Q: The target is the ribosomal processing cysteine protease Prp from Syntrophomonadaceae, with this sequence: MIRVVICYEGEYITGFMVKGHAGYADPGYDIYCAGISAITQTALLGLLKHLKTKPDYSISKGDLKVKLPRHLDGEDLNKAQIILSTMEAGISSLEEAYKDYVRLEIRRC

The starting minibinder is: GGGSLSEESEEDIRIRNALLERAVNFDASDASEEEREEFKRFIEENREAVEAALDAFRDNGFPVIARFAREIVDRVLR

Computed backbone of the complex, before any changes:
């Protein structure tokens, strides 16, 4: 099972975490695993490319954690919300398609 | 700030973050010759740390990041 946690403060997404990616017994076997990886890693690359103030992130074996800076200007905040809400929509779709394998949690952080 | 991998030194983390930031901002159609040469010098001056970072992304289960960064590095060095 892959768990994705999306952090909110009020109406804004402020970060996300992916856990359980490295626990797979059969690489290249599950479409949901590849989908979550592509969506979340692309979101991180998008944030790094487009924000003037870069997010904090940490990567360990199969786990990804991304946190937006506390003080983004309006332009960066807007770009981050577009990228992250698009990521959320994709993950939500995969959760619906693969309920036993993908769990999306919305959390106040 | 940037991200960190387990068992990396502060300098290795700095190089990895700098590598990824340079890679996401490199556009062959938009980069000047000076920008390309600067990135090439960065890679060559930090060859071992750059290769270790690319291997770490791949080995820790981040194939999208690993393939993206590797492709850009290869294009810069060509």
């Amino acid at each position: 099972m892959i768990r994705v946690v999306i952090c909110y403060e009020g109406e804004y997404i402020t970060g996300f975490m992916v856990k359980g990616h490295a626990g797979y017994a059969d690489p290249g076997y599950d479409i949901y695993c590849a989908g979550i990886s592509a969506i979340t890693q692309t979101a991180l690359l998008g944030l790094l490319k487009h924000l003037k103030t870069k997010p904090d992130y940490s990567i360990s074996k199969g786990d990804l954690k991304v946190k937006l800076p506390r003080h983004l200007d309006g332009e960066d905040l807007n770009k981050a919300q577009i990228i992250l809400s698009t990521m959320e929509a994709g993950i939500s779709s995969l959760e619906e398609a693969y309920k036993d394998y993908v769990r999306l949690e919305i959390r106040r952080c | 700030g940037g991200g960190s991998l387990s068992e990396e030194s502060e300098e290795d983390i700095r190089i990895r973050n700098a590598l990824l930031e340079r890679a996401v901002n490199f556009d062959a159609s938009d980069a000047s010759e000076e920008e390309r040469e600067e990135f090439k010098r960065f890679i060559e001056e930090n060859r071992e740390a750059v290769e270790a970072a690319l291997d770490a992304f791949r080995d820790n289960g981040f194939p999208v990041i690993a393939r993206f960064a590797r492709e850009i590095v290869d294009r810069v060095l060509r």

A: Every structure and every effect on binding described here comes from computation, with no experimental measurement behind it.

Q: What does I65L do as the first step?

A: Binder Ile65, in helix 3, rests against target Gln41 and Leu45, and its backbone hydrogen-bonds to that glutamine. The substitution is computed to be neutral, so the starting design remains the running best. Leucine makes the same contacts, which suggests that either aliphatic shape fits.

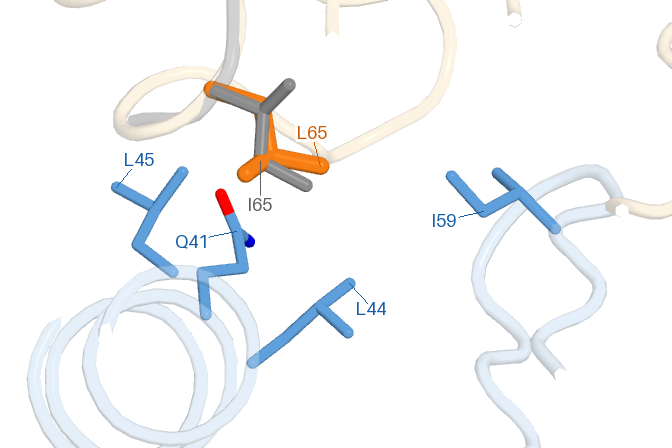
I65L beside target Gln41, Leu44, Leu45 and Ile59, with the old side chain gray, the new one orange and target residues blue. Each close-up shows one of several predicted models, with close polar atoms joined by dashes; the text follows the consensus of the predictions, so the two can differ.

Q: What about L5F?

A: Leu5, in the binder's N-terminal loop, touches target Ile59. Phenylalanine is predicted to boost binding and joins the running best. Its ring spans target Ile59, Ser60 and Lys61, probably anchoring the loop over a broader surface. Elsewhere, binder Gly2 gains backbone hydrogen bonds with target Tyr57 and Ile59, and binder Asp27 forms a salt bridge with target Lys49, while binder Asn17 loses its hydrogen bond to the tyrosine.

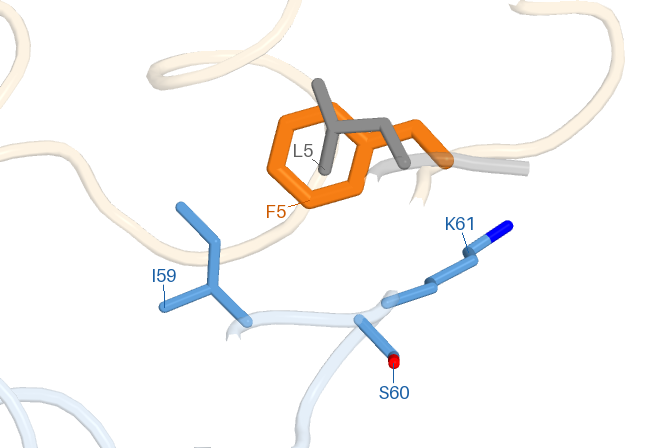
L5F with target Ile59, Ser60 and Lys61, the old binder superimposed on the new pose.

Q: How does F57R fare?

A: Binder Phe57, in helix 2, lies against target Ile59. Arginine is expected to hurt, so phenylalanine stays. The variant has no reliable modelled pose, but a charged group is plausibly a poor partner for the nonpolar isoleucine.

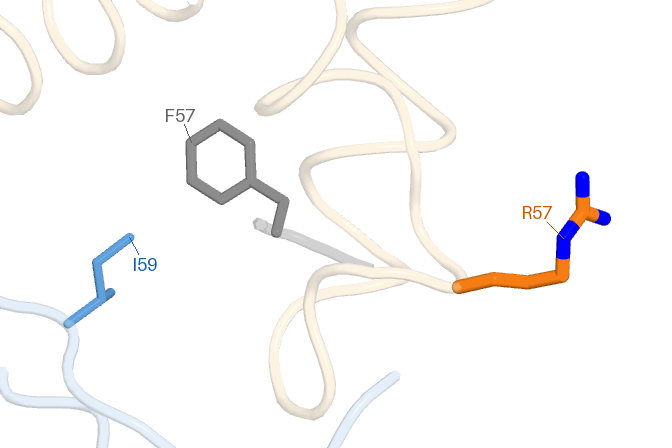
F57R near target Ile59, the variant overlaid on the earlier design's pose.

Q: And L20K?

A: Binder Leu20, in helix 1, nestles against target Leu48 and Tyr57. Lysine is predicted to diminish binding sharply and is dropped. The binder can no longer be placed with confidence, so its contacts are unknown. The likely cost is burying a charge in a hydrophobic patch.

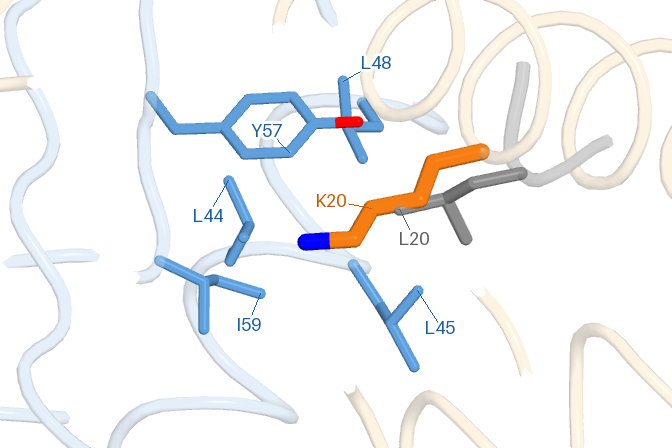
L20K among target Leu44, Leu45, Leu48, Tyr57 and Ile59.

Q: What happens with F5S?

A: Binder Phe5 covers target Ile59, Ser60 and Lys61. This step is computed to be unfavorable, and the ring is retained. Serine finds no lasting contact, and binder Gly2 and Ser4 lose their backbone hydrogen bonds to the target strand, although binder Asn60 now touches target Ser60. That supports the idea that a large nonpolar side chain holds the loop down.

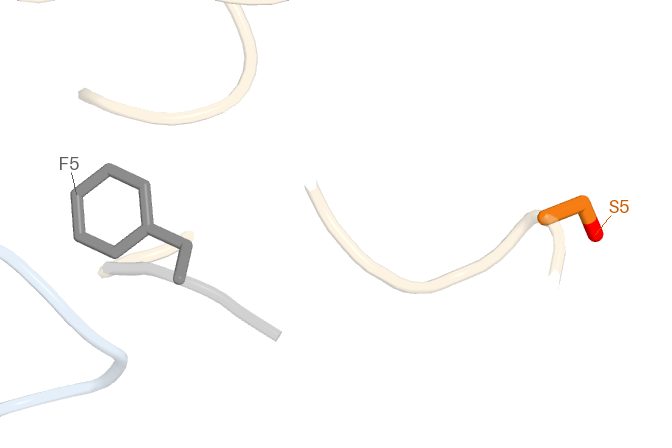
F5S, with the old binder superimposed on the new pose and no target residue near enough to draw.

Q: What does adding a hydroxyl through F62Y do?

A: Binder Phe62, in the loop between helices 2 and 3, contacts target Gln41, Ile59 and Leu64. Tyrosine is expected to help and is carried forward. It preserves those contacts, also touches target His21 and Ser60, and hydrogen-bonds to that histidine and to the backbone of target Ser60 and Asp63. These polar partners seem to suit the hydroxyl, outweighing a lost backbone hydrogen bond between binder Asn60 and target Gly62.

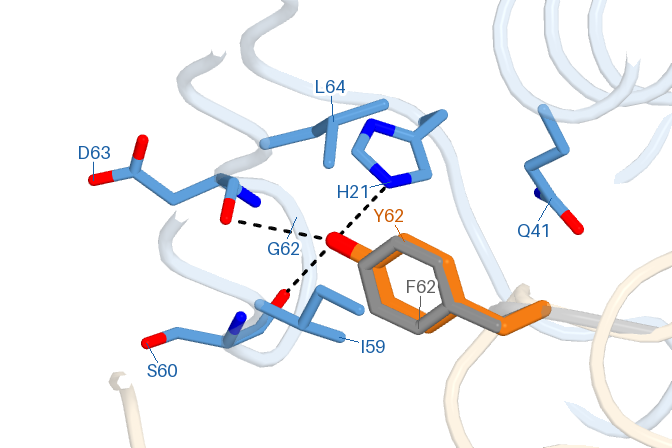
F62Y surrounded by target His21, Gln41, Ile59, Ser60, Asp63 and Leu64.

Q: And Y62H at the same position?

A: Binder Tyr62 combines ring packing with those hydrogen bonds. Histidine is predicted to diminish binding, so tyrosine remains. It still bonds to the backbone of target Ser60 and Asp63, and binder Asn60 regains its backbone bond, but contact with target His21 and Leu64 disappears. The smaller ring probably fills the site less completely.

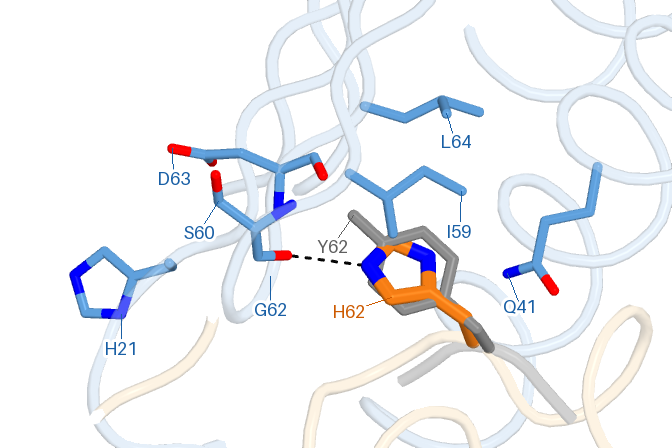
Y62H with target His21, Gln41, Ile59, Ser60, Asp63 and Leu64.

Q: What comes of R58L?

A: Binder Arg58, in helix 2, leans on target Tyr24. Predicted binding is essentially unchanged, and the running best keeps arginine. Leucine only grazes the tyrosine, suggesting that this contact contributes little.

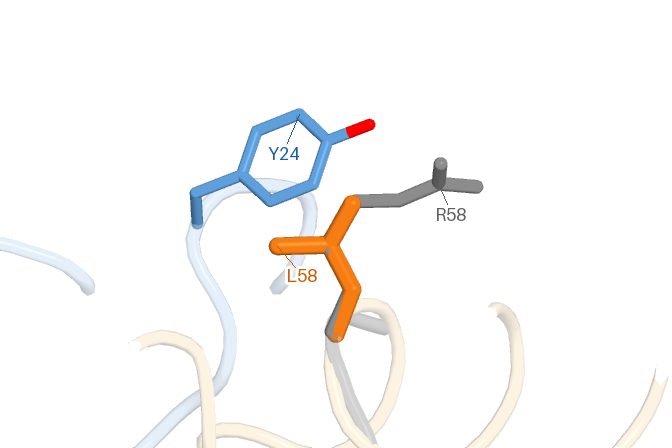
R58L next to target Tyr24.

Q: How about Y62R?

A: Binder Tyr62 sits among target His21, Gln41, Ile59, Ser60 and Leu64. Arginine is computed to be strongly unfavorable and is discarded. No dependable pose emerges. Although arginine can donate hydrogen bonds, its flexible, charged chain presumably cannot replace the packing of an aromatic ring.

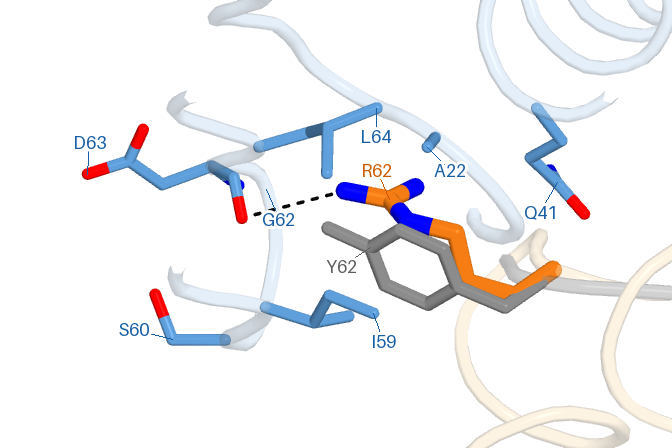
Y62R near target Ala22, Gln41, Ile59, Ser60, Asp63 and Leu64.

Q: What does the charge reversal R16E do?

A: Binder Arg16, in helix 1, just brushes target Ile59. The substitution is expected to hurt and is not kept. Glutamate has no stable target contact, and binder Gly2 and Ser4 lose their backbone bonds to the target strand. Arginine may therefore matter indirectly, by helping the N-terminal loop stay in place.

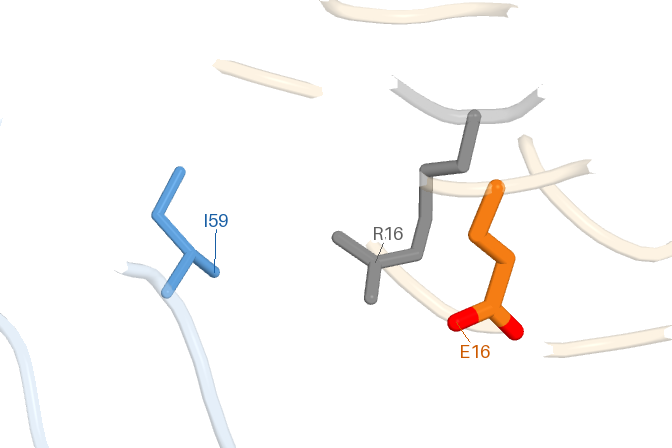
R16E beside target Ile59.

Q: And next door, N17D?

A: Binder Asn17, also in helix 1, makes only glancing contact with target Tyr57. The computed effect is negligible, so asparagine stays. Aspartate holds no steady contact, and there is apparently little here to lose.

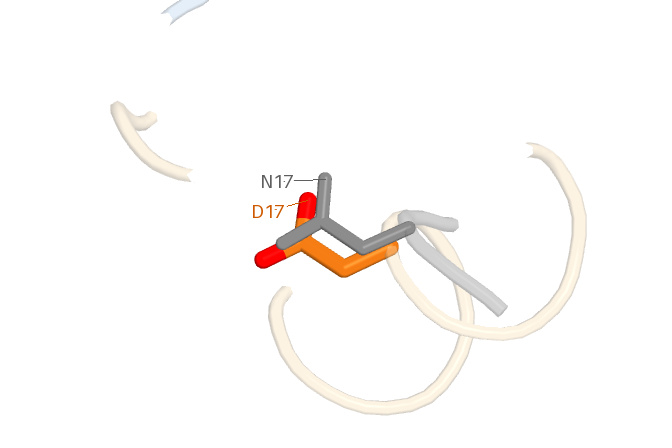
N17D, with no target residue close enough to show.

Q: What about R16W?

A: Binder Arg16 still has only its light touch on target Ile59. Tryptophan is predicted to diminish binding greatly, leaving the running best as it is. The ring does press against that isoleucine, but the backbone bonds from binder Gly2 and Ser4 vanish, as they do with glutamate. Its bulk may displace the loop, costing more than the new contact returns.

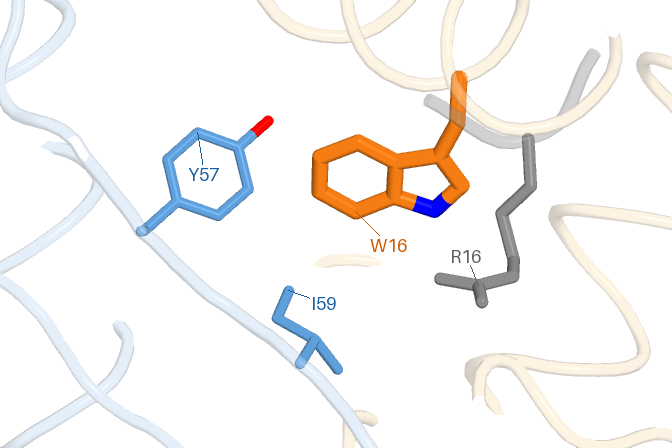
R16W with target Tyr57 and Ile59.

Q: How does F57S turn out?

A: Binder Phe57 sets its ring against target Ile59. Serine is expected to hurt badly and is rejected. It makes no persistent contact, the binder shifts, and the N-terminal backbone bonds are lost. Binder Glu7 gains a salt bridge with target Lys61 and binder Arg16 settles against target Ile59, without making up the loss. Together with F57R, this points to a need for hydrophobic bulk here.

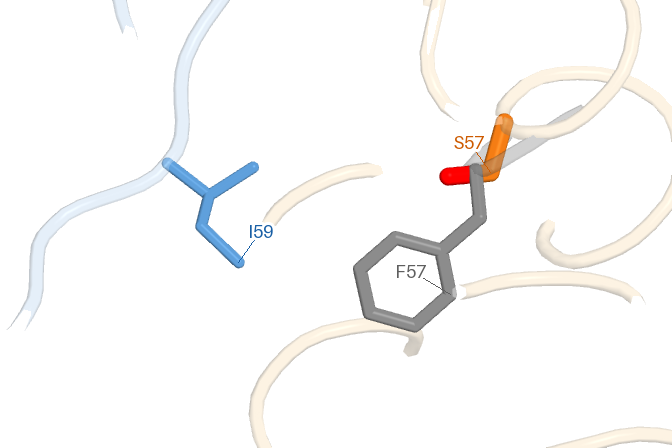
F57S next to target Ile59.

Q: What does P63G do?

A: Binder Pro63, at the start of helix 3, scarcely reaches target Gln41. Glycine is computed to be favorable and enters the running best. Its own contact is just as faint, so local packing does not explain the gain. Farther off, binder Arg16 now hydrogen-bonds to the backbone of target Ile59, and binder Glu21 lies against target Tyr57. A freer backbone may let the helices settle differently.

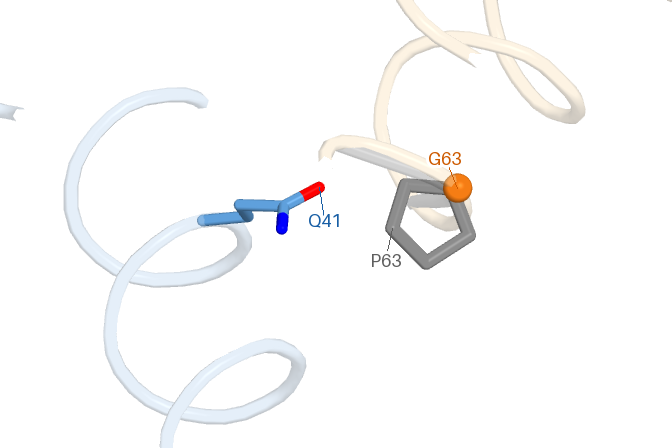
P63G near target Gln41.

Q: And F68E?

A: Binder Phe68, in helix 3, covers target Leu45. This step is predicted to diminish binding severely, so phenylalanine is kept. Glutamate still touches the leucine and adds a salt bridge with target Lys49, while binder Glu21 loses a hydrogen bond to target Tyr57. The ion pair probably cannot repay the loss of nonpolar cover and the cost of stripping water from a carboxylate.

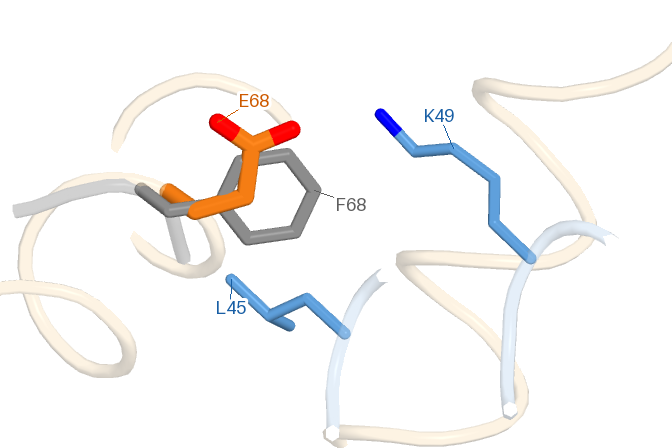
F68E with target Leu45 and Lys49.

Q: What happens with D27S?

A: Binder Asp27, in helix 1, has no steady target contact in the running best, despite its earlier salt bridge. Serine is expected to make little difference and is not adopted. It also finds no regular partner, so this position seems peripheral.

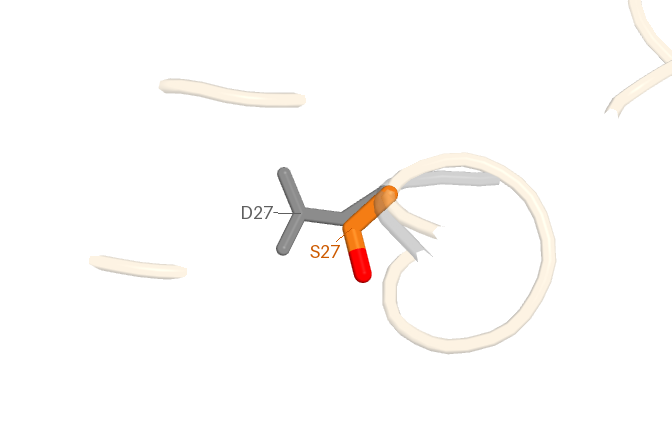
D27S, with no target residue within drawing range.

Q: Which design is best overall?

A: The one carrying L5F, F62Y and P63G. It is predicted to bind far better than the starting design, and its interface is modelled with confidence. Its sequence is: GGGSFSEESEEDIRIRNALLERAVNFDASDASEEEREEFKRFIEENREAVEAALDAFRDNGYGVIARFAREIVDRVLR

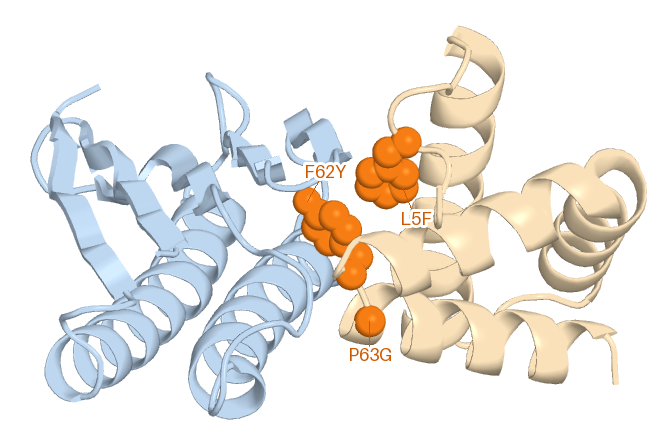
The whole final complex, with the target pale blue, the binder pale orange and the L5F, F62Y and P63G substitutions as orange spheres.

Q: So what does this target want from a binder?

A: The predictions favor hydrophobic cover over two neighboring areas. On the target strand, Ile59 gathers the rings of binder Phe5, Phe57 and Tyr62. On the target helix, Leu48 meets binder Leu20 and Val24, and target Leu45 meets binder Phe68. Binder position 65 accepts isoleucine or leucine.

They also favor hydrogen bonds around that packing. Tyrosine does best among the residues tried at binder position 62, where it bonds to the target backbone, and target Gln41 bonds to the backbone of binder Gly61, Val64 and Ile65. Arginine is preferred at binder position 16 and glycine over proline at 63, perhaps through effects on the overall fit, while positions 17, 27 and 58 tolerate the substitutions tried.

The predictions argue against putting charge at binder positions 20, 57, 62 or 68, shrinking the aromatic anchors, or disturbing the N-terminal loop's pairing with the target strand, even in exchange for a new salt bridge or packing contact.